# Tuning a nanobody against a Gemmobacter antibiotic biosynthesis monooxygenase

Target (possibly one domain of the protein): MRQTLSTPVAIAEIVQFHLVEGTQTAQFLAAAKGSAALVKAQPGFLARHLMQGEDGSWTDLVLWADLTAARTAATAVVKDPAFAPFMALIDGASVRMRHDRVIWSLAD

Starting nanobody: QVQLVESGGGLVQAGGSLRLSCAASGSISSAVFLGWYRQAPGKQRELVAAIVWKELTLYADSVKGRFTLSRDNAKNTVYLQMNSLKPEDTAVYYCNVIRGLEYWGQGTQVTVSS

The site combined a helical surface on the target (V78, K79 and much of F83 to A88) with loop residues I90 and V95, the neighboring G92 and A93, and strand residue M97. It was largely hydrophobic, with some exposed backbone, and all three CDRs of the nanobody reached it.

Numbering runs sequentially along each chain, without an antibody scheme. All structures and binding effects here were computed, and none was measured.

## 1. V32->A

In CDR1, V32 rested against target M87, I90 and G92. The V32->A form was predicted to grip the target about as tightly as the start, which remained the lead. Alanine kept only M87, while binder W53 picked up target V15 and other contacts shifted. The valine's extra bulk seemed dispensable.

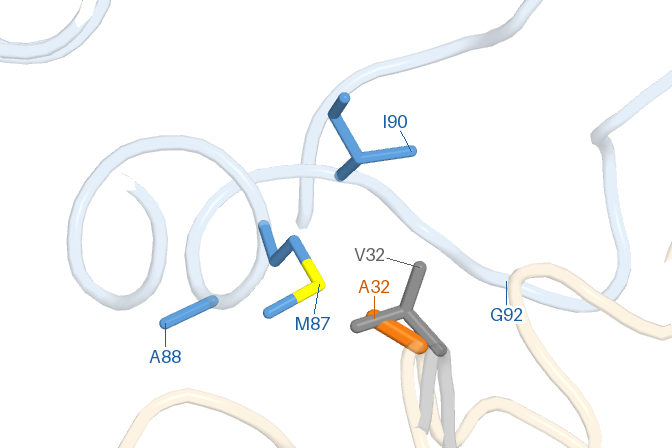
V32->A beside target M87, I90 and G92, with the old side chain gray, the new one orange and target residues blue. In every panel, a dashed line is a polar contact in that particular model; some don't hold up in repeat predictions, and the text doesn't count them.

## 2. S30->R

S30 in CDR1 made a backbone-to-backbone hydrogen bond with target G92. For predicted binding, S30->R was beneficial, and it became the current lead. Arginine kept that bond, lay against target D91 and A93, and formed a salt bridge with D91. Its length and positive charge probably let it use an acidic partner that serine could not.

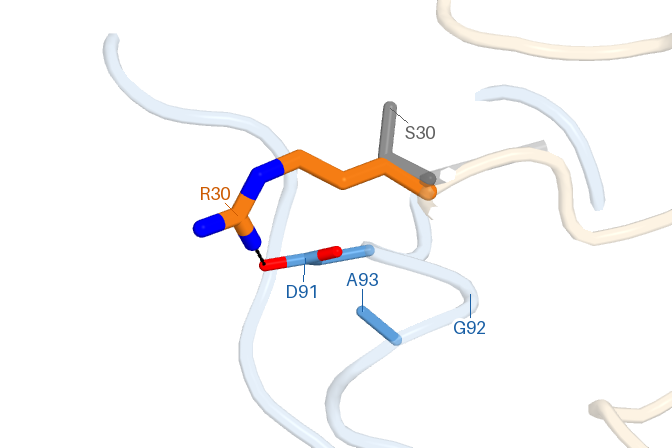
S30->R with target D91, G92 and A93.

## 3. S29->M, R30->K, K54->W

In CDR1, S29 grazed target A93 and R30 held the D91 bridge. In CDR2, K54 hydrogen-bonded to the target's A93 backbone. This variant was expected to leave the binder about as able to bind, so the lead stood.

The pose shifted. M29 and K30 found no steady partner, but W54 settled against target M87, I90, G92 and V95. New hydrophobic contact may have offset the lost polar bonds.

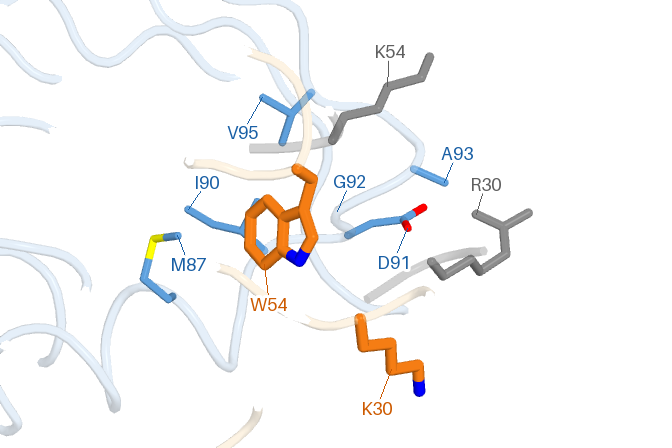
K54->W and R30->K near target M87, I90, D91 and V95.

## 4. K54->L

This swap replaced only the lysine bonded to the target's A93 backbone. Against the current lead, its predicted hold was far looser, and no reliable pose emerged. Leucine's side chain cannot donate a hydrogen bond, and perhaps it also lacked the broad surface that tryptophan had offered in compensation.

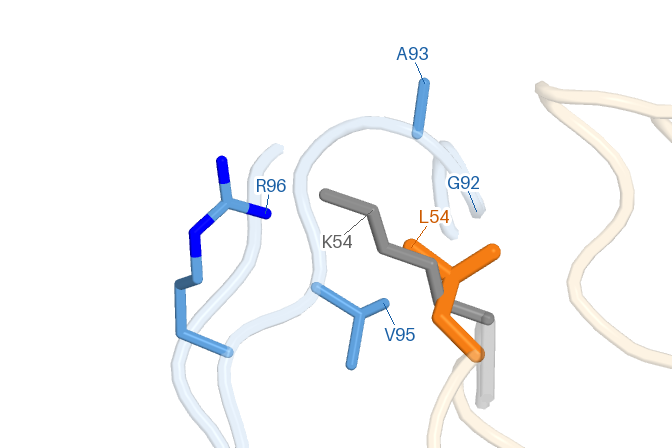
K54->L near target G92, A93, V95 and R96.

## 5. A31->H

A31 in CDR1 only brushed target G92. The A31->H form was modelled as gripping much less tightly. Histidine brushed G92 too, and binder L58 gained target A74, so the contacts did not explain the drop. The ring may have disturbed the loop's shape.

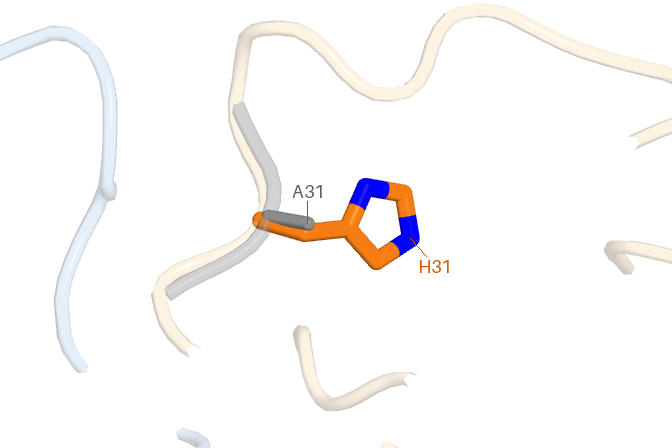
A31->H, with no target residue close enough to be drawn.

## 6. E102->W

E102 in CDR3 made slight contact with target A84. The computed effect of E102->W on binding was detrimental, even though tryptophan packed against A84. One small methyl group may have been too little cover for a large ring replacing a well-solvated charge.

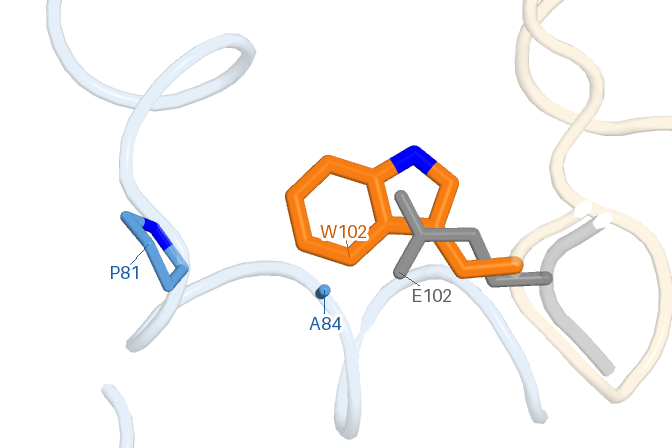
E102->W beside target P81 and A84.

## 7. W53->Y

W53 in CDR2 sat among target F83, M87, I90, V95 and M97. The W53->Y variant was predicted to be better able to bind and became the lead, carrying R30 with it.

Tyrosine gave up F83 and M87, kept the rest and reached target V15. Binder L58 gained target A74 and V78, and framework Y37 met target K79, though binder G100 lost its backbone bond to target A88. The smaller ring plausibly let the whole face seat better.

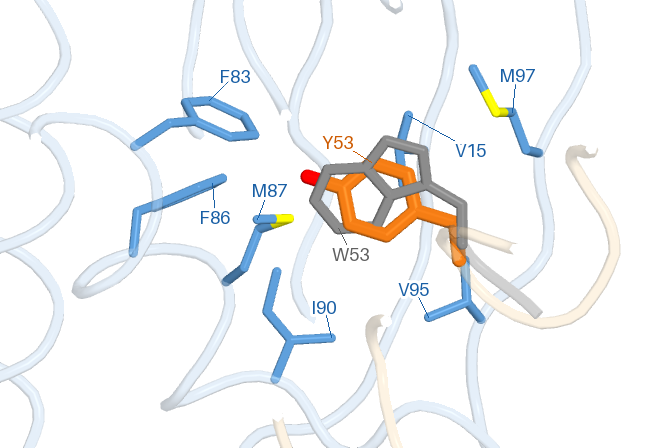
W53->Y among target V15, F83, M87, I90, V95 and M97.

## 8. L58->V

L58 in CDR2 leaned on target A74 and V78. Compared with the current lead, the predicted hold of L58->V was neither firmer nor looser, and leucine stayed. The shorter valine just skimmed target T75 and V78, while binder G100 regained its bond to target A88, possibly an even trade.

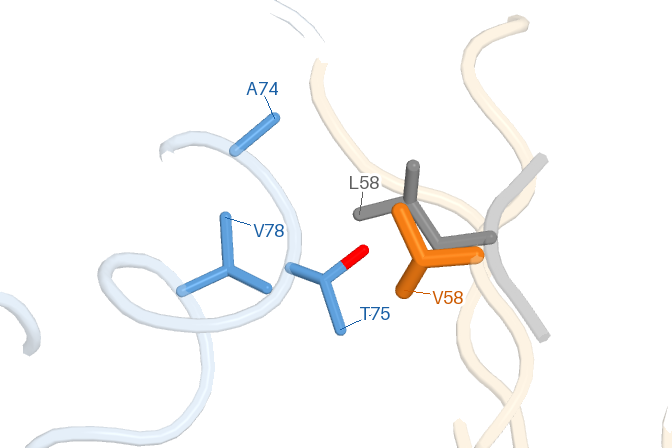
L58->V facing target A74, T75 and V78.

## 9. S29->Q, V32->I, V52->A

S29 grazed target A93, V32 covered M87, I90 and G92, and V52 in CDR2 touched V78. This form was computed to grip about as tightly, leaving the lead unchanged.

Q29 remained peripheral, and I32 and A52 kept their predecessors' partners. Binder Y53 gained target V78, F83 and M87 as binder F33 lost V78 and M87. The hydrophobic packing seemed simply to have been redistributed.

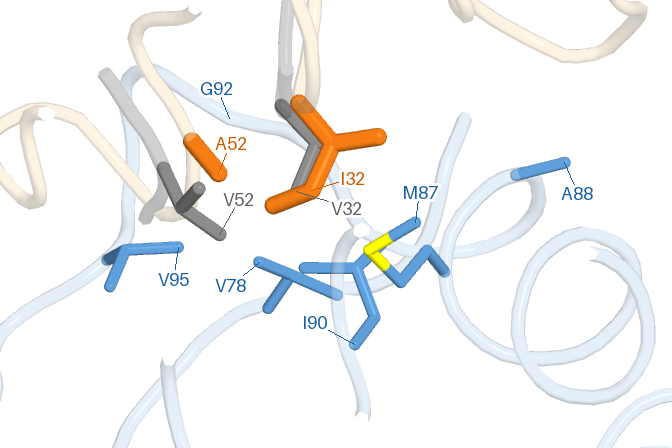
V32->I and V52->A with target V78, M87, I90 and G92.

## 10. E55->D

E55 in CDR2 had no stable contact with the target. For modelled binding, E55->D was detrimental. Aspartate made no lasting contact either, but binder Y53 lost target I90, while binder G100 recovered its A88 bond. Shortening the side chain may have altered the turn presenting Y53.

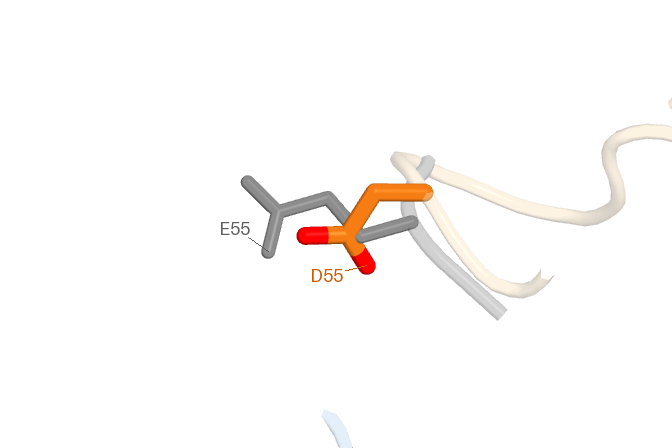
E55->D, with no target residue near enough to show.

## 11. Y53->V

Y53 lay against target V15, I90, V95 and M97. The Y53->V variant was expected to be far less able to bind, and it gave no trustworthy pose. Valine is hydrophobic, but was probably too short to span a patch that both aromatic rings had covered.

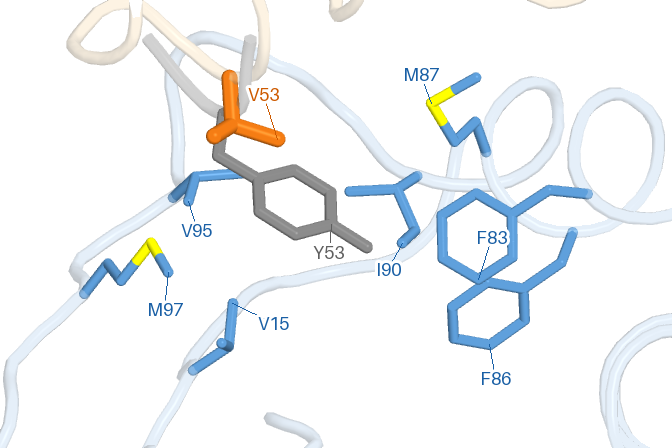
Y53->V amid target V15, I90, V95 and M97.

## 12. I98->D

I98 in CDR3 rested on target M87 and A88. Next to the current lead, the predicted hold of I98->D was much looser, with no dependable pose. A carboxylate on that nonpolar helix face would likely shed water without finding a compensating partner.

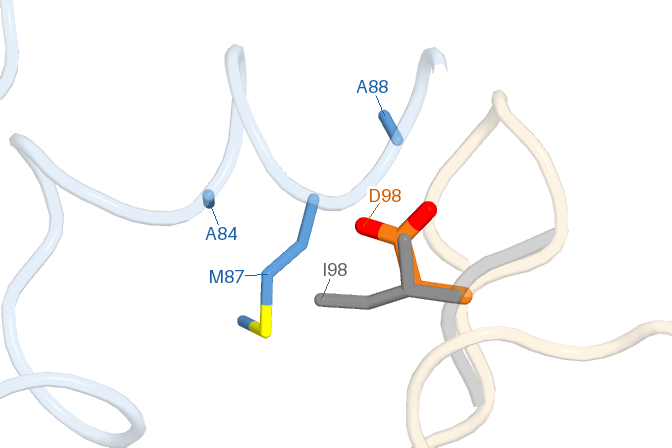
I98->D laid onto the earlier design's pose, with target A84, M87 and A88.

## 13. V32->T, Y53->R, L58->I

V32 touched target M87, I90 and G92, Y53 covered the V15 and M97 patch, and L58 met A74 and V78. The combined form was predicted to grip far less tightly.

T32 hydrogen-bonded to the target's M87 backbone and I58 moved to T75, while R53 only skimmed the patch and target E13. Replacing the ring with a charge was a plausible cause, but the swaps were not separated.

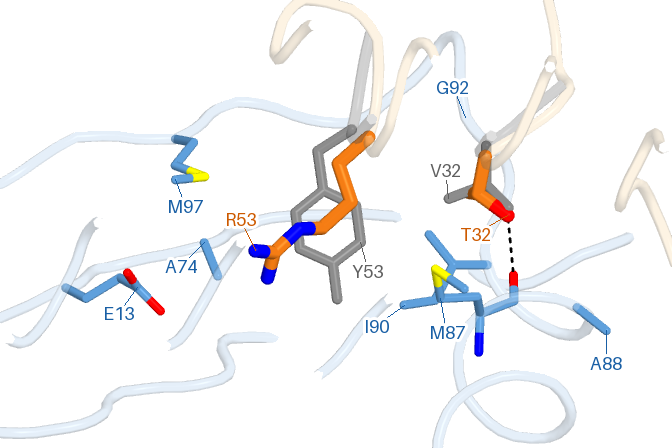
Y53->R and V32->T near target E13, M87, I90 and M97.

## 14. A31->S, F33->M, G100->V

A31 brushed target G92, F33 in CDR1 packed against V78 and M87, and G100 in CDR3 lightly touched A88. Together the swaps were detrimental to computed binding.

S31 and M33 kept the same partners, and V100 reached target V20 and bonded to the A88 backbone, while binder V32 lost target G92. These contacts pointed to no clear culprit.

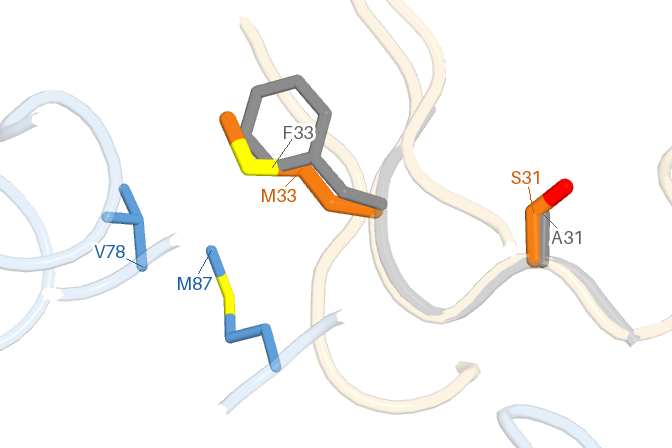
F33->M and A31->S with target V78 and M87.

## 15. L58->Y

L58 again started against target A74 and V78. The L58->Y variant was modelled as much less able to bind. Tyrosine lay on target T75 instead, and binder F33, Y37 and Y53 lost target M87, K79 and M97, respectively. Since valine had been tolerated, the bulky ring may have levered the surfaces apart.

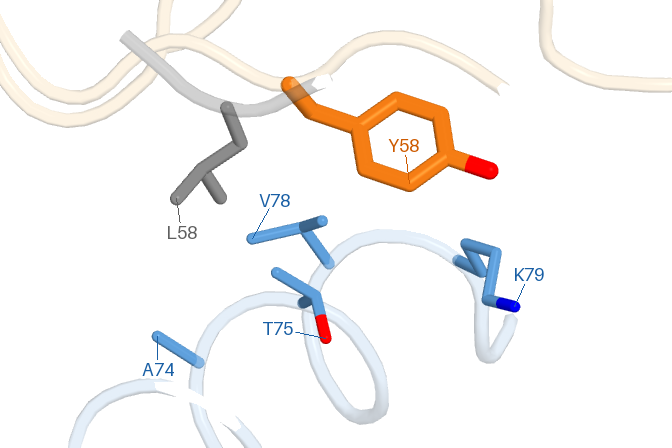
L58->Y against target A74, T75, V78 and K79.

## 16. S29->F, V32->A, T57->I

S29 grazed target A93, V32 touched M87, I90 and G92, and T57 in CDR2 had no steady partner. This variant's predicted hold was firmer than the current lead's, and all three swaps were carried forward.

A32 kept M87 and I90, while neither F29 nor I57 made lasting contact. Binder R30 added a backbone bond to target A93, binder K54 packed against A93, and binder R99 reached target V20. The gain may have come indirectly through loop positioning. V32->A alone had been neutral in the starting design, and no single swap could be credited.

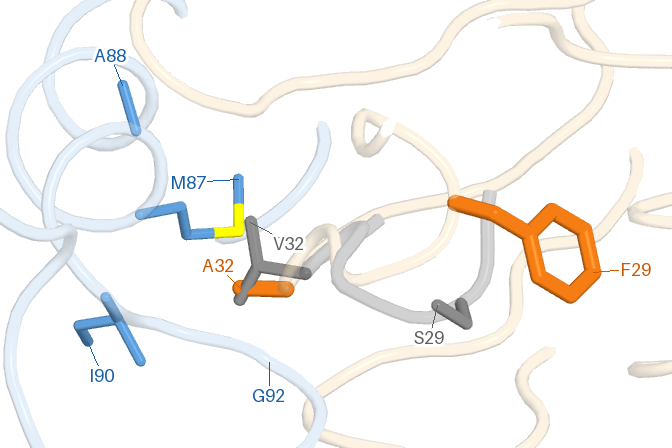
V32->A and S29->F with target M87, A88, I90 and G92.

## 17. A32->T, L56->I, R99->L

A32 sat on target M87 and I90, and L56 in CDR2 on M97. R99 in CDR3 touched target V20 and formed a salt bridge with D91. The new form was expected to grip less tightly.

T32 added a hydrogen bond to the M87 backbone and I56 kept M97, but L99 merely grazed target A88, and binder Y53 lost target I90. Losing the bridge was a reasonable suspect, though it was not tested alone.

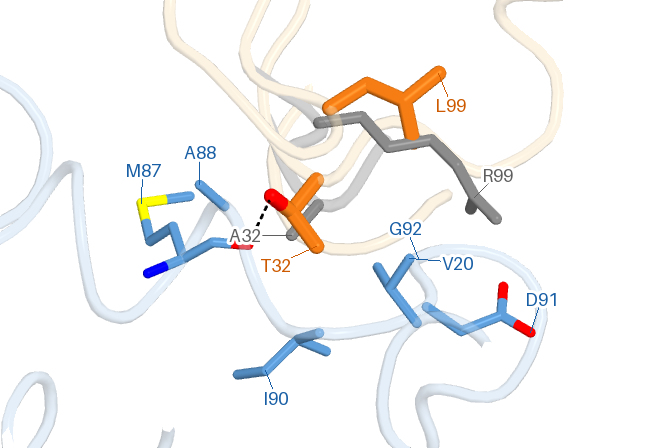
A32->T and R99->L near target V20, M87, I90 and D91.

## 18. A31->N

A31 still only brushed target G92. For predicted binding, A31->N was detrimental. Asparagine barely reached G92 either, but its neighbors shifted: among other changes, binder R30 lost its backbone bond to target A93, and binder A32 lost target I90. Every variant replacing A31 had fared worse, suggesting that alanine helped set the shape of CDR1.

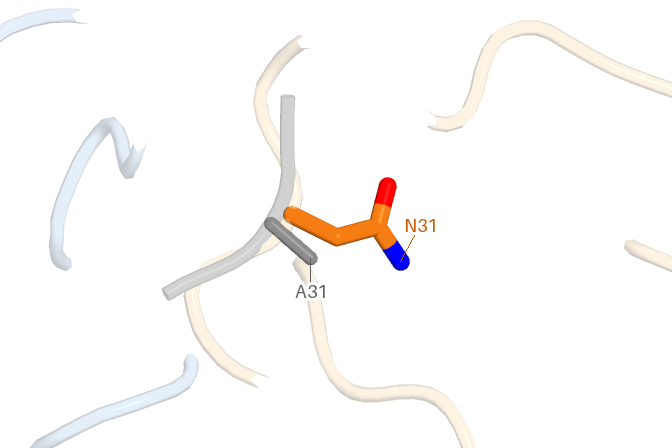
A31->N, with no target residue within drawing range.

## 19. Y53->N, R99->P, G100->A

Y53 covered the target's hydrophobic patch, R99 engaged V20 and D91, and G100 bonded to the A88 backbone. This variant was predicted to be far less able to bind, and no credible pose was found. It removed an aromatic anchor and a salt bridge while probably stiffening CDR3, and any of these could have contributed.

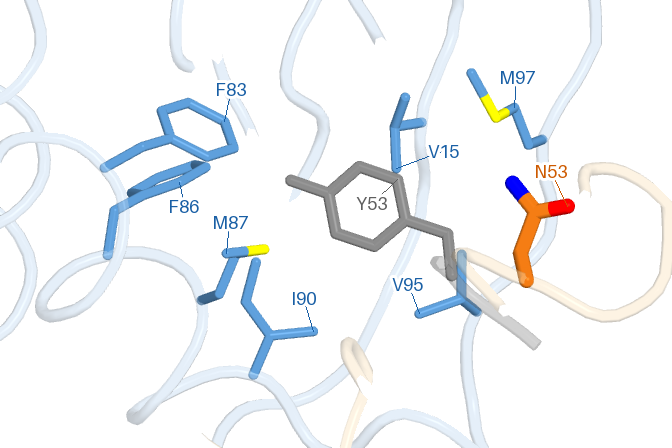
Y53->N laid onto the earlier design's pose, with target V15, I90, V95 and M97.

## The best design and what this target wants

Variant 16 was the best overall, combining S29->F, S30->R, V32->A, W53->Y and T57->I. It was predicted to bind far better than the start, with a confidently modelled interface.

Final sequence: QVQLVESGGGLVQAGGSLRLSCAASGSIFRAAFLGWYRQAPGKQRELVAAIVYKELILYADSVKGRFTLSRDNAKNTVYLQMNSLKPEDTAVYYCNVIRGLEYWGQGTQVTVSS

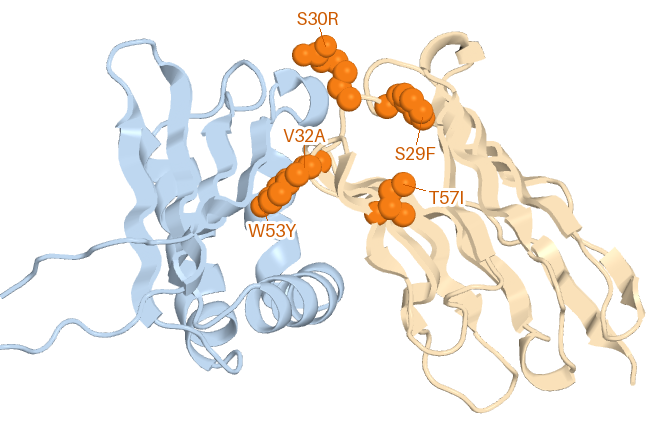
The final complex, with the target pale blue, the binder pale orange and side chains that differ from the start as orange spheres.

The predictions favored an aromatic ring at binder position 53, tyrosine over tryptophan, against target V15, I90, V95 and M97. Along the target's helical surface they favored nonpolar partners: binder F33 on V78 and M87, I98 on A84, M87 and A88, and leucine or valine at 58 beside V78. Position 32 accepted alanine, valine or isoleucine.

At the polar rim, the favored design paired binder R30 and R99 with target D91, although only R30's benefit was isolated. Binder R30, K54 and G100 also made hydrogen bonds to the target's backbone at G92, A93 and A88.

The predictions argued against a short side chain at 53, an acid at 98, leucine at 54 and a large ring at 58 or 102. They also favored leaving A31 and E55 alone, since changes there weakened predicted binding even though both residues hardly met the target.